Nanobody substitutions against a Halocatena PH domain-containing protein

The target is a PH domain-containing protein from Halocatena, and the sequence may cover just one domain of it.

Target sequence: MLIWSREINADDIDVWIAALRSEDEESWEVELEPIVRTTLLAMAASDATYTGKDLYRVFHSPVRRRQFISDERDESTVSGRSMIELSMVDESTYSRLASRVLSCFRSSTGHTPSSSHRGGRAS

Starting nanobody, numbered sequentially along its chain: QVQLQESGGGLVQAGGSLRLSCAASGRSISSYRMGWFRQAPGKEREFVATVNSDGSVTVYADFVKGRFTLSRDNAKNMVYLQMNSLKPEDTAVYYCGAIRASSLSFGPESVLYWGQGTQVTVSS

Folding the sequences together gives this model.
Amino acid sequence: MLIWSREINADDIDVWIAALRSEDEESWEVELEPIVRTTLLAMAASDATYTGKDLYRVFHSPVRRRQFISDERDESTVSGRSMIELSMVDESTYSRLASRVLSCFRSSTGHTPSSSHRGGRAS
Amino acid sequence: QVQLQESGGGLVQAGGSLRLSCAASGRSISSYRMGWFRQAPGKEREFVATVNSDGSVTVYADFVKGRFTLSRDNAKNMVYLQMNSLKPEDTAVYYCGAIRASSLSFGPESVLYWGQGTQVTVSS
């Protein structure tokens, strides 16, 4: 189960990729999986704690993404060396990924933030 | 859809400099990541340098870092590779390539459109 507050770790990566692909499998672009996998691998390998909310923020915000890349860049590790590759990807691709992350959580929770609190879960 | 033509190659002595140009036509390069690759006789084509679509990030292969400078001018549809401190082992055909802006790969397999190549020969 993917939730906003759950810590991202290595065991979650394939679950994340499957969930994001399932939101709109017909329009899934082959280039998206490596981007998601590279990001999640870096998050899972980090000393910092990252959650599903952080994944959204990194994809949605160029400022937060640049900070993430800077924070996790490390020439001595595979995941740290991969950070420069993420900086090469264009903003429209990240925007599409951010939309998938948001839809994934909205779909899986069954709530809208403004109109439905019957389940008692926050988005 | 994108046609690429390299120029600026030639014969130069070791320690010398050359500036390669890549002229694009057919479509704007502003939506592409652009790269330079090279191929020596009997070897596979290898990554030299790449620059993202807006020019804000540039990455170089380790063997040329500090000696080469890659830049792009999207308004003129041009890409440039300034090559300084050239060595005989830099001798190769240099190719300009256009890559999907969404690609993570730096290798030649990611290139959608290739130029014809320009020969660079560095004599000792």
């Amino acid at each position: 189960m993917l939730i906003w507050s759950r810590e991202i770790n290595a065991d979650d990566i394939d679950v994340w990729i499957a969930a994001l692909r399932s939101e709109d499998e017909e329009s899934w672009e082959v280039e998206l999986e490596p981007i998601v996998r590279t990001t999640l691998l870096a998050m899972a390998a980090s000393d910092a704690t990252y959650t599903g909310k952080d994944l959204y923020r990194v994809f949605h915000s160029p400022v937060r993404r640049r900070q993430f890349i800077s924070d996790e860049r490390d020439e001595s590790t595979v995941s740290g060396r991969s950070m420069i590759e993420l900086s090469m990807v264009d903003e429209s691709t990240y925007s599409r990924l951010a939309s998938r992350v948001l839809s994934c959580f909205r779909s899986s929770t069954g709530h809208t933030p403004s109109s439905s609190h019957r389940g008692g879960r926050a988005s | 859809q994108v046609q690429l033509q390299e120029s600026g190659g030639g014969l130069v002595q070791a320690g010398g400099s050359l500036r390669l140009s890549c002229a694009a036509s057919g479509r704007s390069i502003s939506s592409y990541r652009m790269g330079w690759f090279r191929q020596a006789p009997g070897k596979e084509r290898e990554f030299v340098a790449t620059v993202n679509s807006d020019g804000s990030v540039t990455v170089y292969a380790d063997f040329v870092k500090g000696r080469f400078t890659l830049s792009r001018d999207n308004a003129k549809n041009m890409v440039y590779l300034q090559m300084n401190s050239l060595k005989p082992e830099d001798t190769a055909v240099y190719y300009c390539g256009a890559i999907r802006a969404s690609s993570l790969s730096f290798g030649p397999e990611s290139v959608l459109y290739w130029g014809q190549g320009t020969q660079v020969t560095v004599s000792s």

All structures and effects described here come from computer prediction, not measurement.

1. What does N52E do to the starting design? In the binder's CDR2, Asn52 hydrogen-bonds to the backbone of target Ser87 and rests against target Met88. Prediction: The substitution is expected to reduce affinity sharply, and the variant has no reliable modelled placement. Glutamate is longer, charged and unable to donate a side-chain hydrogen bond, so it probably fits poorly beside the backbone and methionine. The starting sequence remains the working design.

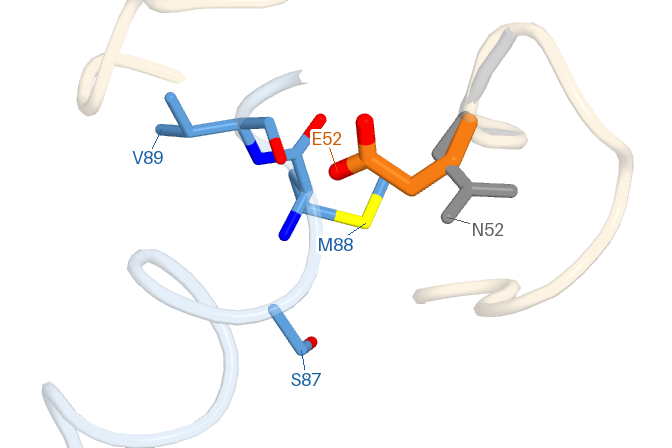
N52E overlaid on the starting pose, with the old side chain gray, the new one orange and target Ser87, Met88 and Val89 blue. In every panel, a dashed line is a polar contact in that particular model; a bond that most other predictions lack is treated as absent in the text.

2. How does S28T fare? Binder Ser28, in CDR1, has no consistent contact with the target. Prediction: Affinity is expected to stay about the same. Threonine also stays clear of the target, although binder Val59 picks up a contact with target Met88. An extra methyl group away from the interface probably matters little, and the working design keeps Ser28.

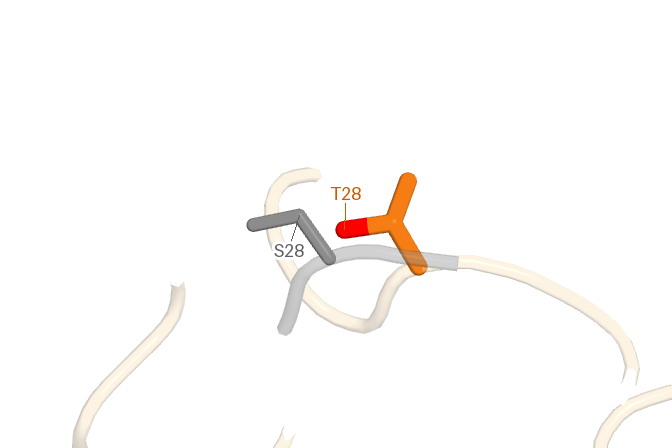
S28T, with no target residue near enough to be drawn.

3. What follows from V51M? Binder Val51, in CDR2, only grazes target Met88. Prediction: This variant is expected to reduce affinity and is set aside. Methionine makes the same marginal contact, so the interface offers no clear explanation. The compact valine may better support the neighboring binder residues Thr50 and Asn52, which do lie against Met88.

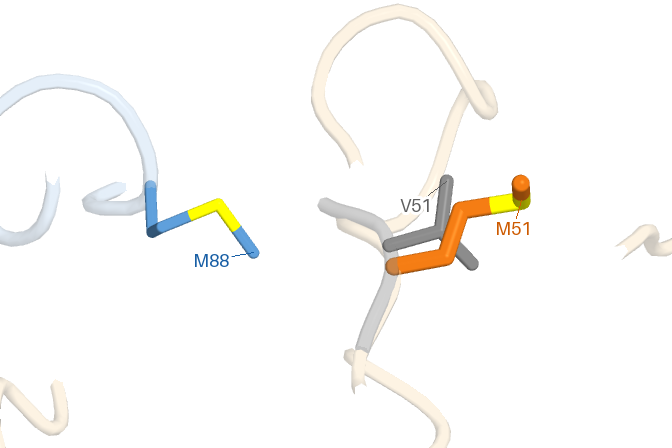
V51M beside target Met88.

4. What is the effect of R33M? Binder Arg33, in CDR1, lies against target Met88. Prediction: The substitution is expected to enhance affinity, and it enters the working design. Met33 keeps the Met88 contact and binder Val59 now joins it, while binder Ser102 loses its contact with target Glu31. Methionine offers a flexible chain like arginine's without the charge, which probably suits a nonpolar partner better.

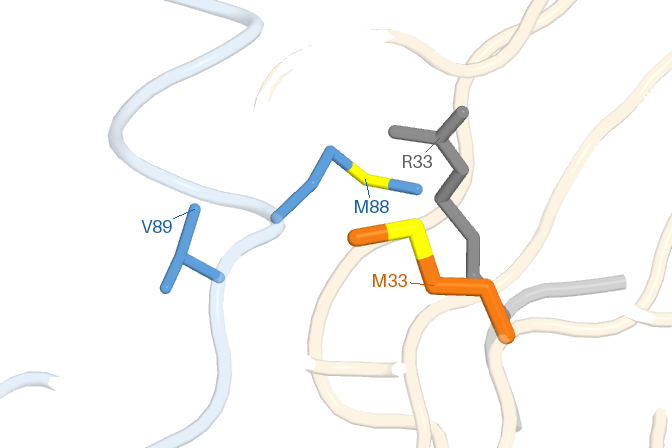
R33M with target Met88 and Val89.

5. With Met33 in place, what does A101N do? Binder Ala101, in CDR3, sits against target Asp90, a loop residue, and their backbones share a hydrogen bond. Prediction: A large reduction in affinity is expected, so Ala101 stays. Asparagine preserves both interactions, leaving the loss unexplained by contacts. One possibility is that a larger side chain is awkward where the backbones come so close.

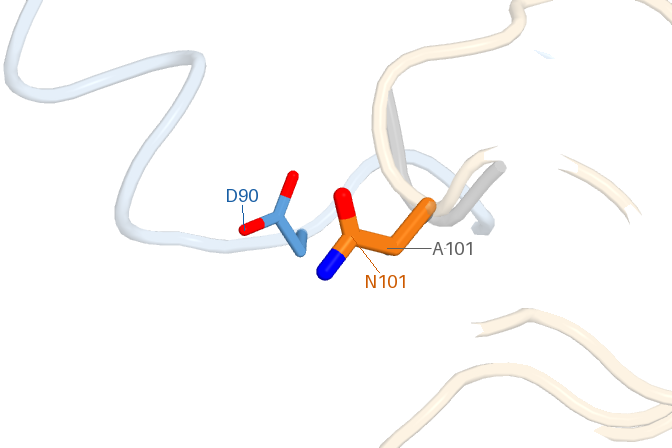
A101N beside target Asp90.

6. How does the design respond to S103L? Binder Ser103, in CDR3, lightly brushes target Glu31 and Val89. Prediction: Leucine is expected to reduce affinity greatly, and no dependable binding arrangement emerges. Serine's light contact need not mean there is spare room, and a bulky replacement may crowd the target or reshape CDR3. The working design retains Ser103.

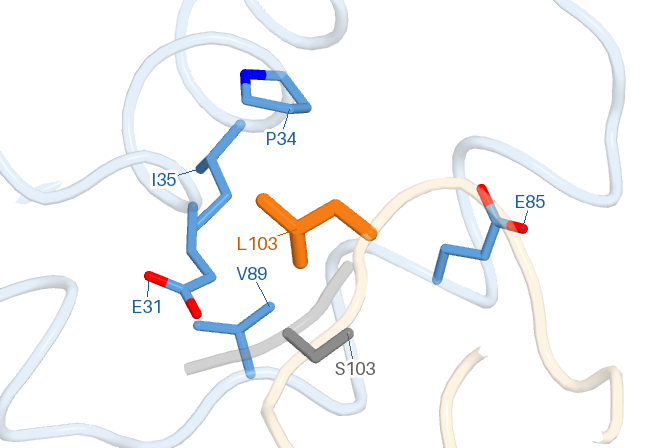
S103L overlaid on the working design's pose, near target Glu31, Pro34, Ile35, Glu85 and Val89.

7. What happens with M33I? The working design's Met33 presses against target Met88. Prediction: Isoleucine is expected to reduce affinity, and Met33 is kept. Ile33 still reaches Met88, but binder Thr50 no longer does. Taken with the arginine comparison, this suggests that the position favors a side chain that is both uncharged and flexible, since isoleucine's branch near the backbone may disturb the fit around Met88.

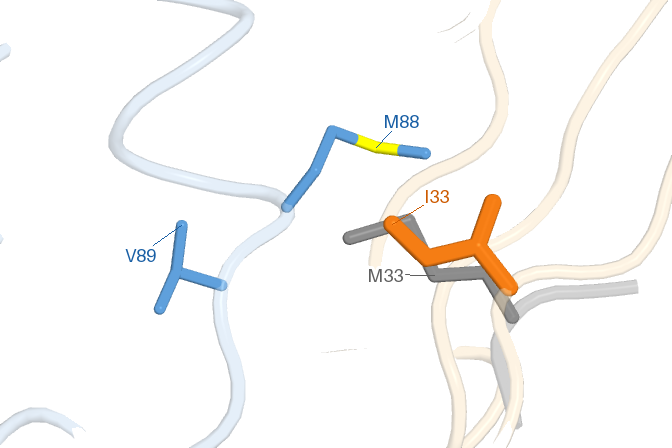
M33I with target Met88 and Val89.

8. What does L104M change? Binder Leu104, in CDR3, nestles among the target's helical residues Pro34, Ile35, Glu85 and Leu86. Prediction: Methionine is expected to enhance affinity here, and the working design becomes R33M/L104M. Met104 holds all of leucine's contacts and also reaches target Thr38. Its longer, unbranched chain probably fills this largely nonpolar site more completely.

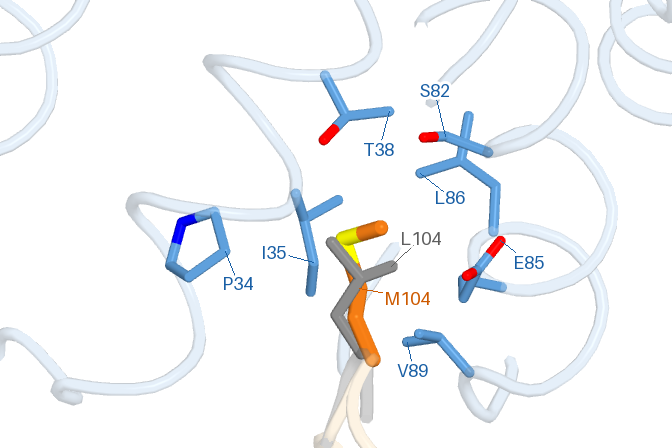
L104M among target residues including Pro34, Ile35, Thr38, Glu85 and Leu86.

9. How does I99L compare with the working design? Binder Ile99, in CDR3, makes no lasting contact with the target. Prediction: The swap is expected to reduce affinity and is not adopted. Leucine makes no lasting contact either. Binder Arg100 gains packing against target Glu31, but binder Thr50 loses target Met88 and binder Val59 loses target Ile84. The effect is probably indirect, with residue 99 helping to set how the binding loops meet the target.

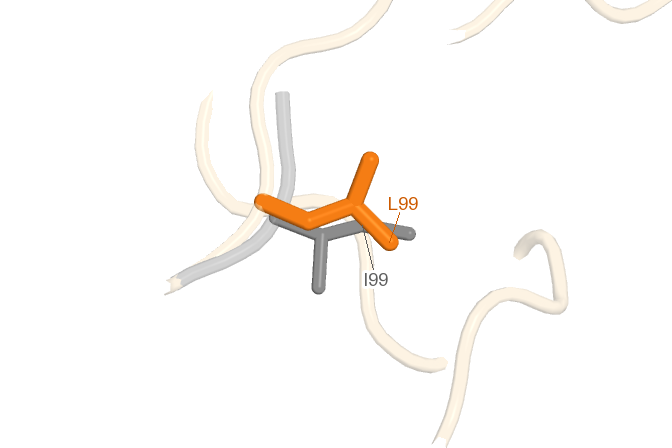
I99L, with no target residue close enough to appear.

10. What comes of A101L? Binder Ala101 lies against target Asp90 and forms a backbone hydrogen bond with it. Prediction: Affinity is expected to fall steeply, so alanine remains. Leucine keeps both interactions, and binder Ser53 even gains a hydrogen bond to Asp90, so the contacts do not account for the result. Polar asparagine and nonpolar leucine both fare badly, which points toward size as the difficulty.

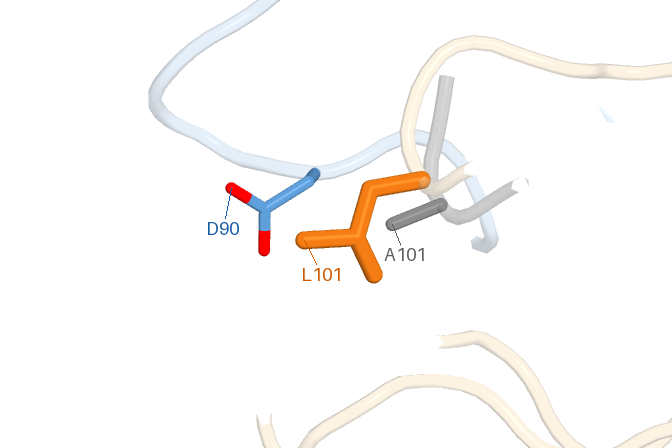
A101L beside target Asp90.

11. What is the outcome of V57A? In the working design, CDR2 residue Val57 rests on target Ser87 and Met88. Prediction: The substitution is expected to reduce affinity, and Val57 is retained. Alanine touches Ser87 but falls short of Met88, and binder Thr50 loses Met88 too. Binder Asn52 regains its hydrogen bond to the Ser87 backbone, absent from the working design, but this apparently cannot offset the thinner nonpolar cover around Met88.

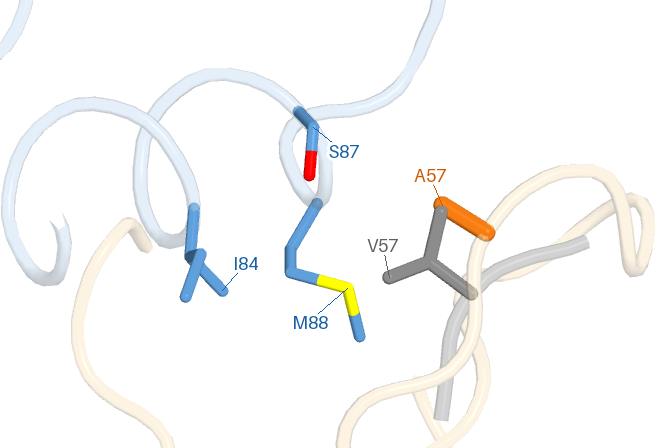
V57A with target Ile84, Ser87 and Met88.

12. How does S102T affect the interface? In the current working design, CDR3 residue Ser102 touches both Glu31 and Thr93 of the target. Prediction: Threonine is expected to reduce affinity substantially, so serine stays. Thr102 keeps the Thr93 contact but loses Glu31. The hydroxyl group is still present, which suggests that the added methyl group is hard to fit or alters the loop's shape.

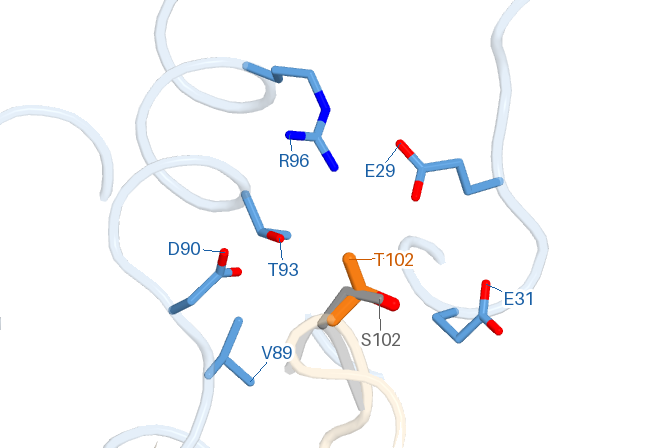
S102T among target residues including Glu31, Val89, Asp90 and Thr93.

13. What does R100Y do? Binder Arg100, in CDR3, forms a salt bridge with target Glu31. Prediction: Reduced affinity is expected, and the working design keeps arginine. Tyrosine barely reaches Glu31, while binder Asn52 recovers its hydrogen bond to the backbone of target Ser87. Losing the positive charge opposite the glutamate is the likely cost.

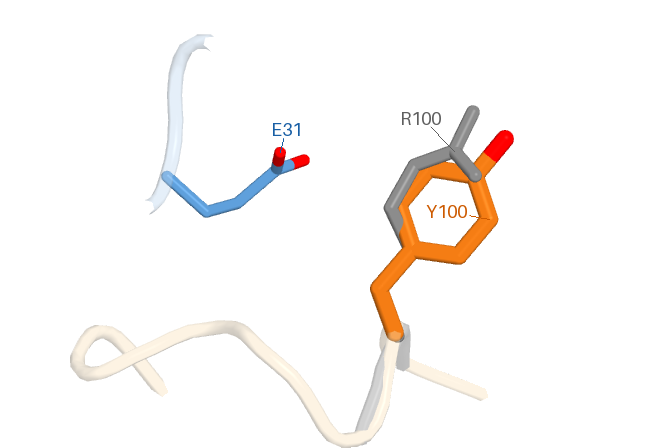
R100Y beside target Glu31.

14. How does A101I fare? Binder Ala101 contacts target Asp90 through both packing and a backbone hydrogen bond. Prediction: This substitution is expected to reduce affinity by a wide margin and is left out. Isoleucine still touches Asp90, but the hydrogen bond disappears. That loss cannot be the whole explanation, because asparagine and leucine keep the bond and also do badly. Bulk greater than alanine's is the likelier common cause.

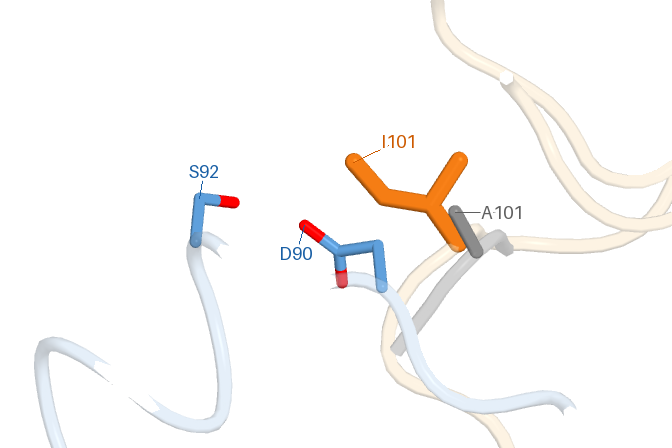
A101I with target Asp90 and Ser92.

15. What results from N52F? In the working design, binder Asn52 sits against target Met88. Prediction: Phenylalanine is expected to reduce affinity heavily, and the variant cannot be placed on the target with confidence. Aromatic rings often pair well with methionine, but both this ring and glutamate are larger than asparagine, so space here may be tight. Asn52 stays.

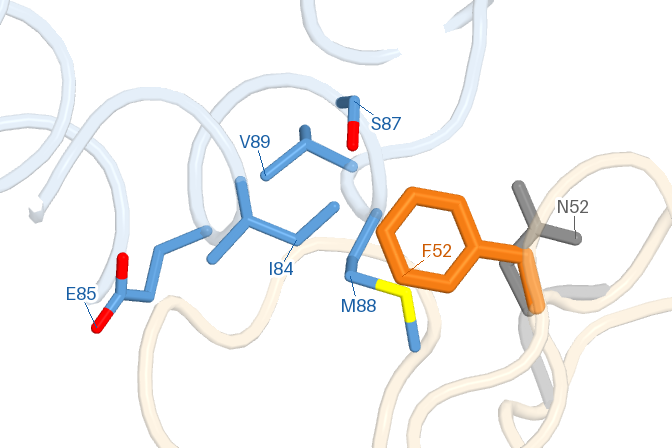
N52F overlaid on the working design's pose, near target Ile84, Glu85, Ser87, Met88 and Val89.

16. What is the effect of S53E? Binder Ser53, in CDR2, makes only glancing contact with target Asp90. Prediction: A major drop in affinity is expected, with no trustworthy model of the complex. Glutamate would bring a longer, negatively charged side chain toward the aspartate, so repulsion is a plausible cause, perhaps along with crowding. The working design keeps Ser53.

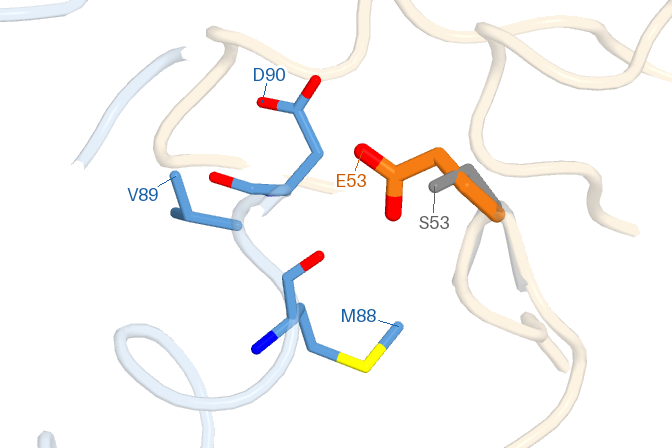
S53E overlaid on the working design's pose, near target Met88, Val89 and Asp90.

17. What happens with S102N? Binder Ser102 lies against target Glu31 and Thr93. Prediction: Asparagine is expected to reduce affinity severely and is not carried forward. It touches target Val89 and Thr93 and hydrogen-bonds to Thr93 and the Asp90 backbone. However, it loses Glu31, and binder Ala101 loses both its packing and its backbone hydrogen bond with Asp90. As with threonine, a side chain larger than serine seems to unsettle this stretch of CDR3, here despite new hydrogen bonds.

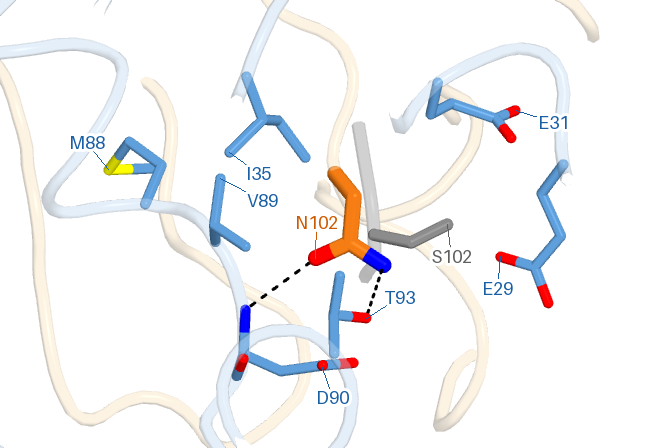
S102N among target residues including Glu31, Val89, Asp90 and Thr93.

18. How does the design respond to M104E? Binder Met104 contacts target Pro34, Ile35, Thr38, Glu85 and Leu86. Prediction: Glutamate is expected to reduce affinity drastically, and the modelled placement becomes unreliable. It would put a negative charge into a mostly nonpolar site next to target Glu85, a cost that neither leucine nor methionine would pay. Met104 is retained.

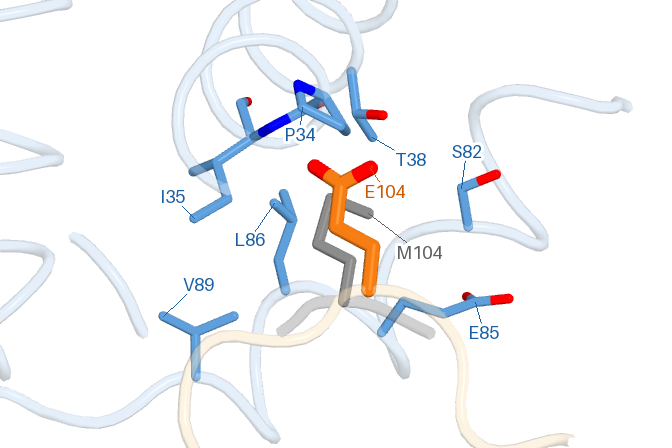
M104E overlaid on the working design's pose, near target Pro34, Ile35, Thr38, Glu85 and Leu86.

The best design overall is R33M/L104M. It is expected to enhance affinity greatly over the starting nanobody, although its modelled interface carries only moderate confidence.

Final sequence: QVQLQESGGGLVQAGGSLRLSCAASGRSISSYMMGWFRQAPGKEREFVATVNSDGSVTVYADFVKGRFTLSRDNAKNMVYLQMNSLKPEDTAVYYCGAIRASSMSFGPESVLYWGQGTQVTVSS

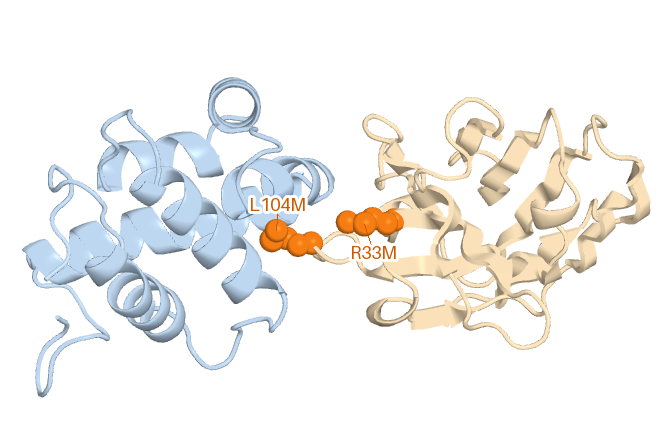
The whole final complex, with the target pale blue, the binder pale orange and the R33M/L104M side chains as orange spheres.

The predictions favor a binder that covers two largely nonpolar features of this target. One is target Met88, surrounded by binder Met33, Thr50, Asn52, Val57, Val59 and Phe106, with Val59 also touching target Ile84 and Phe106 touching target Glu85. Here flexible, uncharged methionine does best of the residues tried at 33, valine does better than alanine at 57, and compact asparagine is preferred at 52. The other is the helical site formed by target Pro34, Ile35, Thr38, Glu85 and Leu86, which favors a long nonpolar side chain at binder position 104, methionine ahead of leucine.

At the acidic part of the interface, the predictions favor positively charged binder Arg100 opposite target Glu31, small Ala101 with its backbone bonded to target Asp90, and small Ser102 against target Glu31 and Thr93. They disfavor added bulk at binder positions 101 to 103, an aromatic ring at 52, and glutamate at 52, 53 or 104. They also favor keeping binder Val51 and Ile99, which have little or no target contact but may hold the binding loops in place.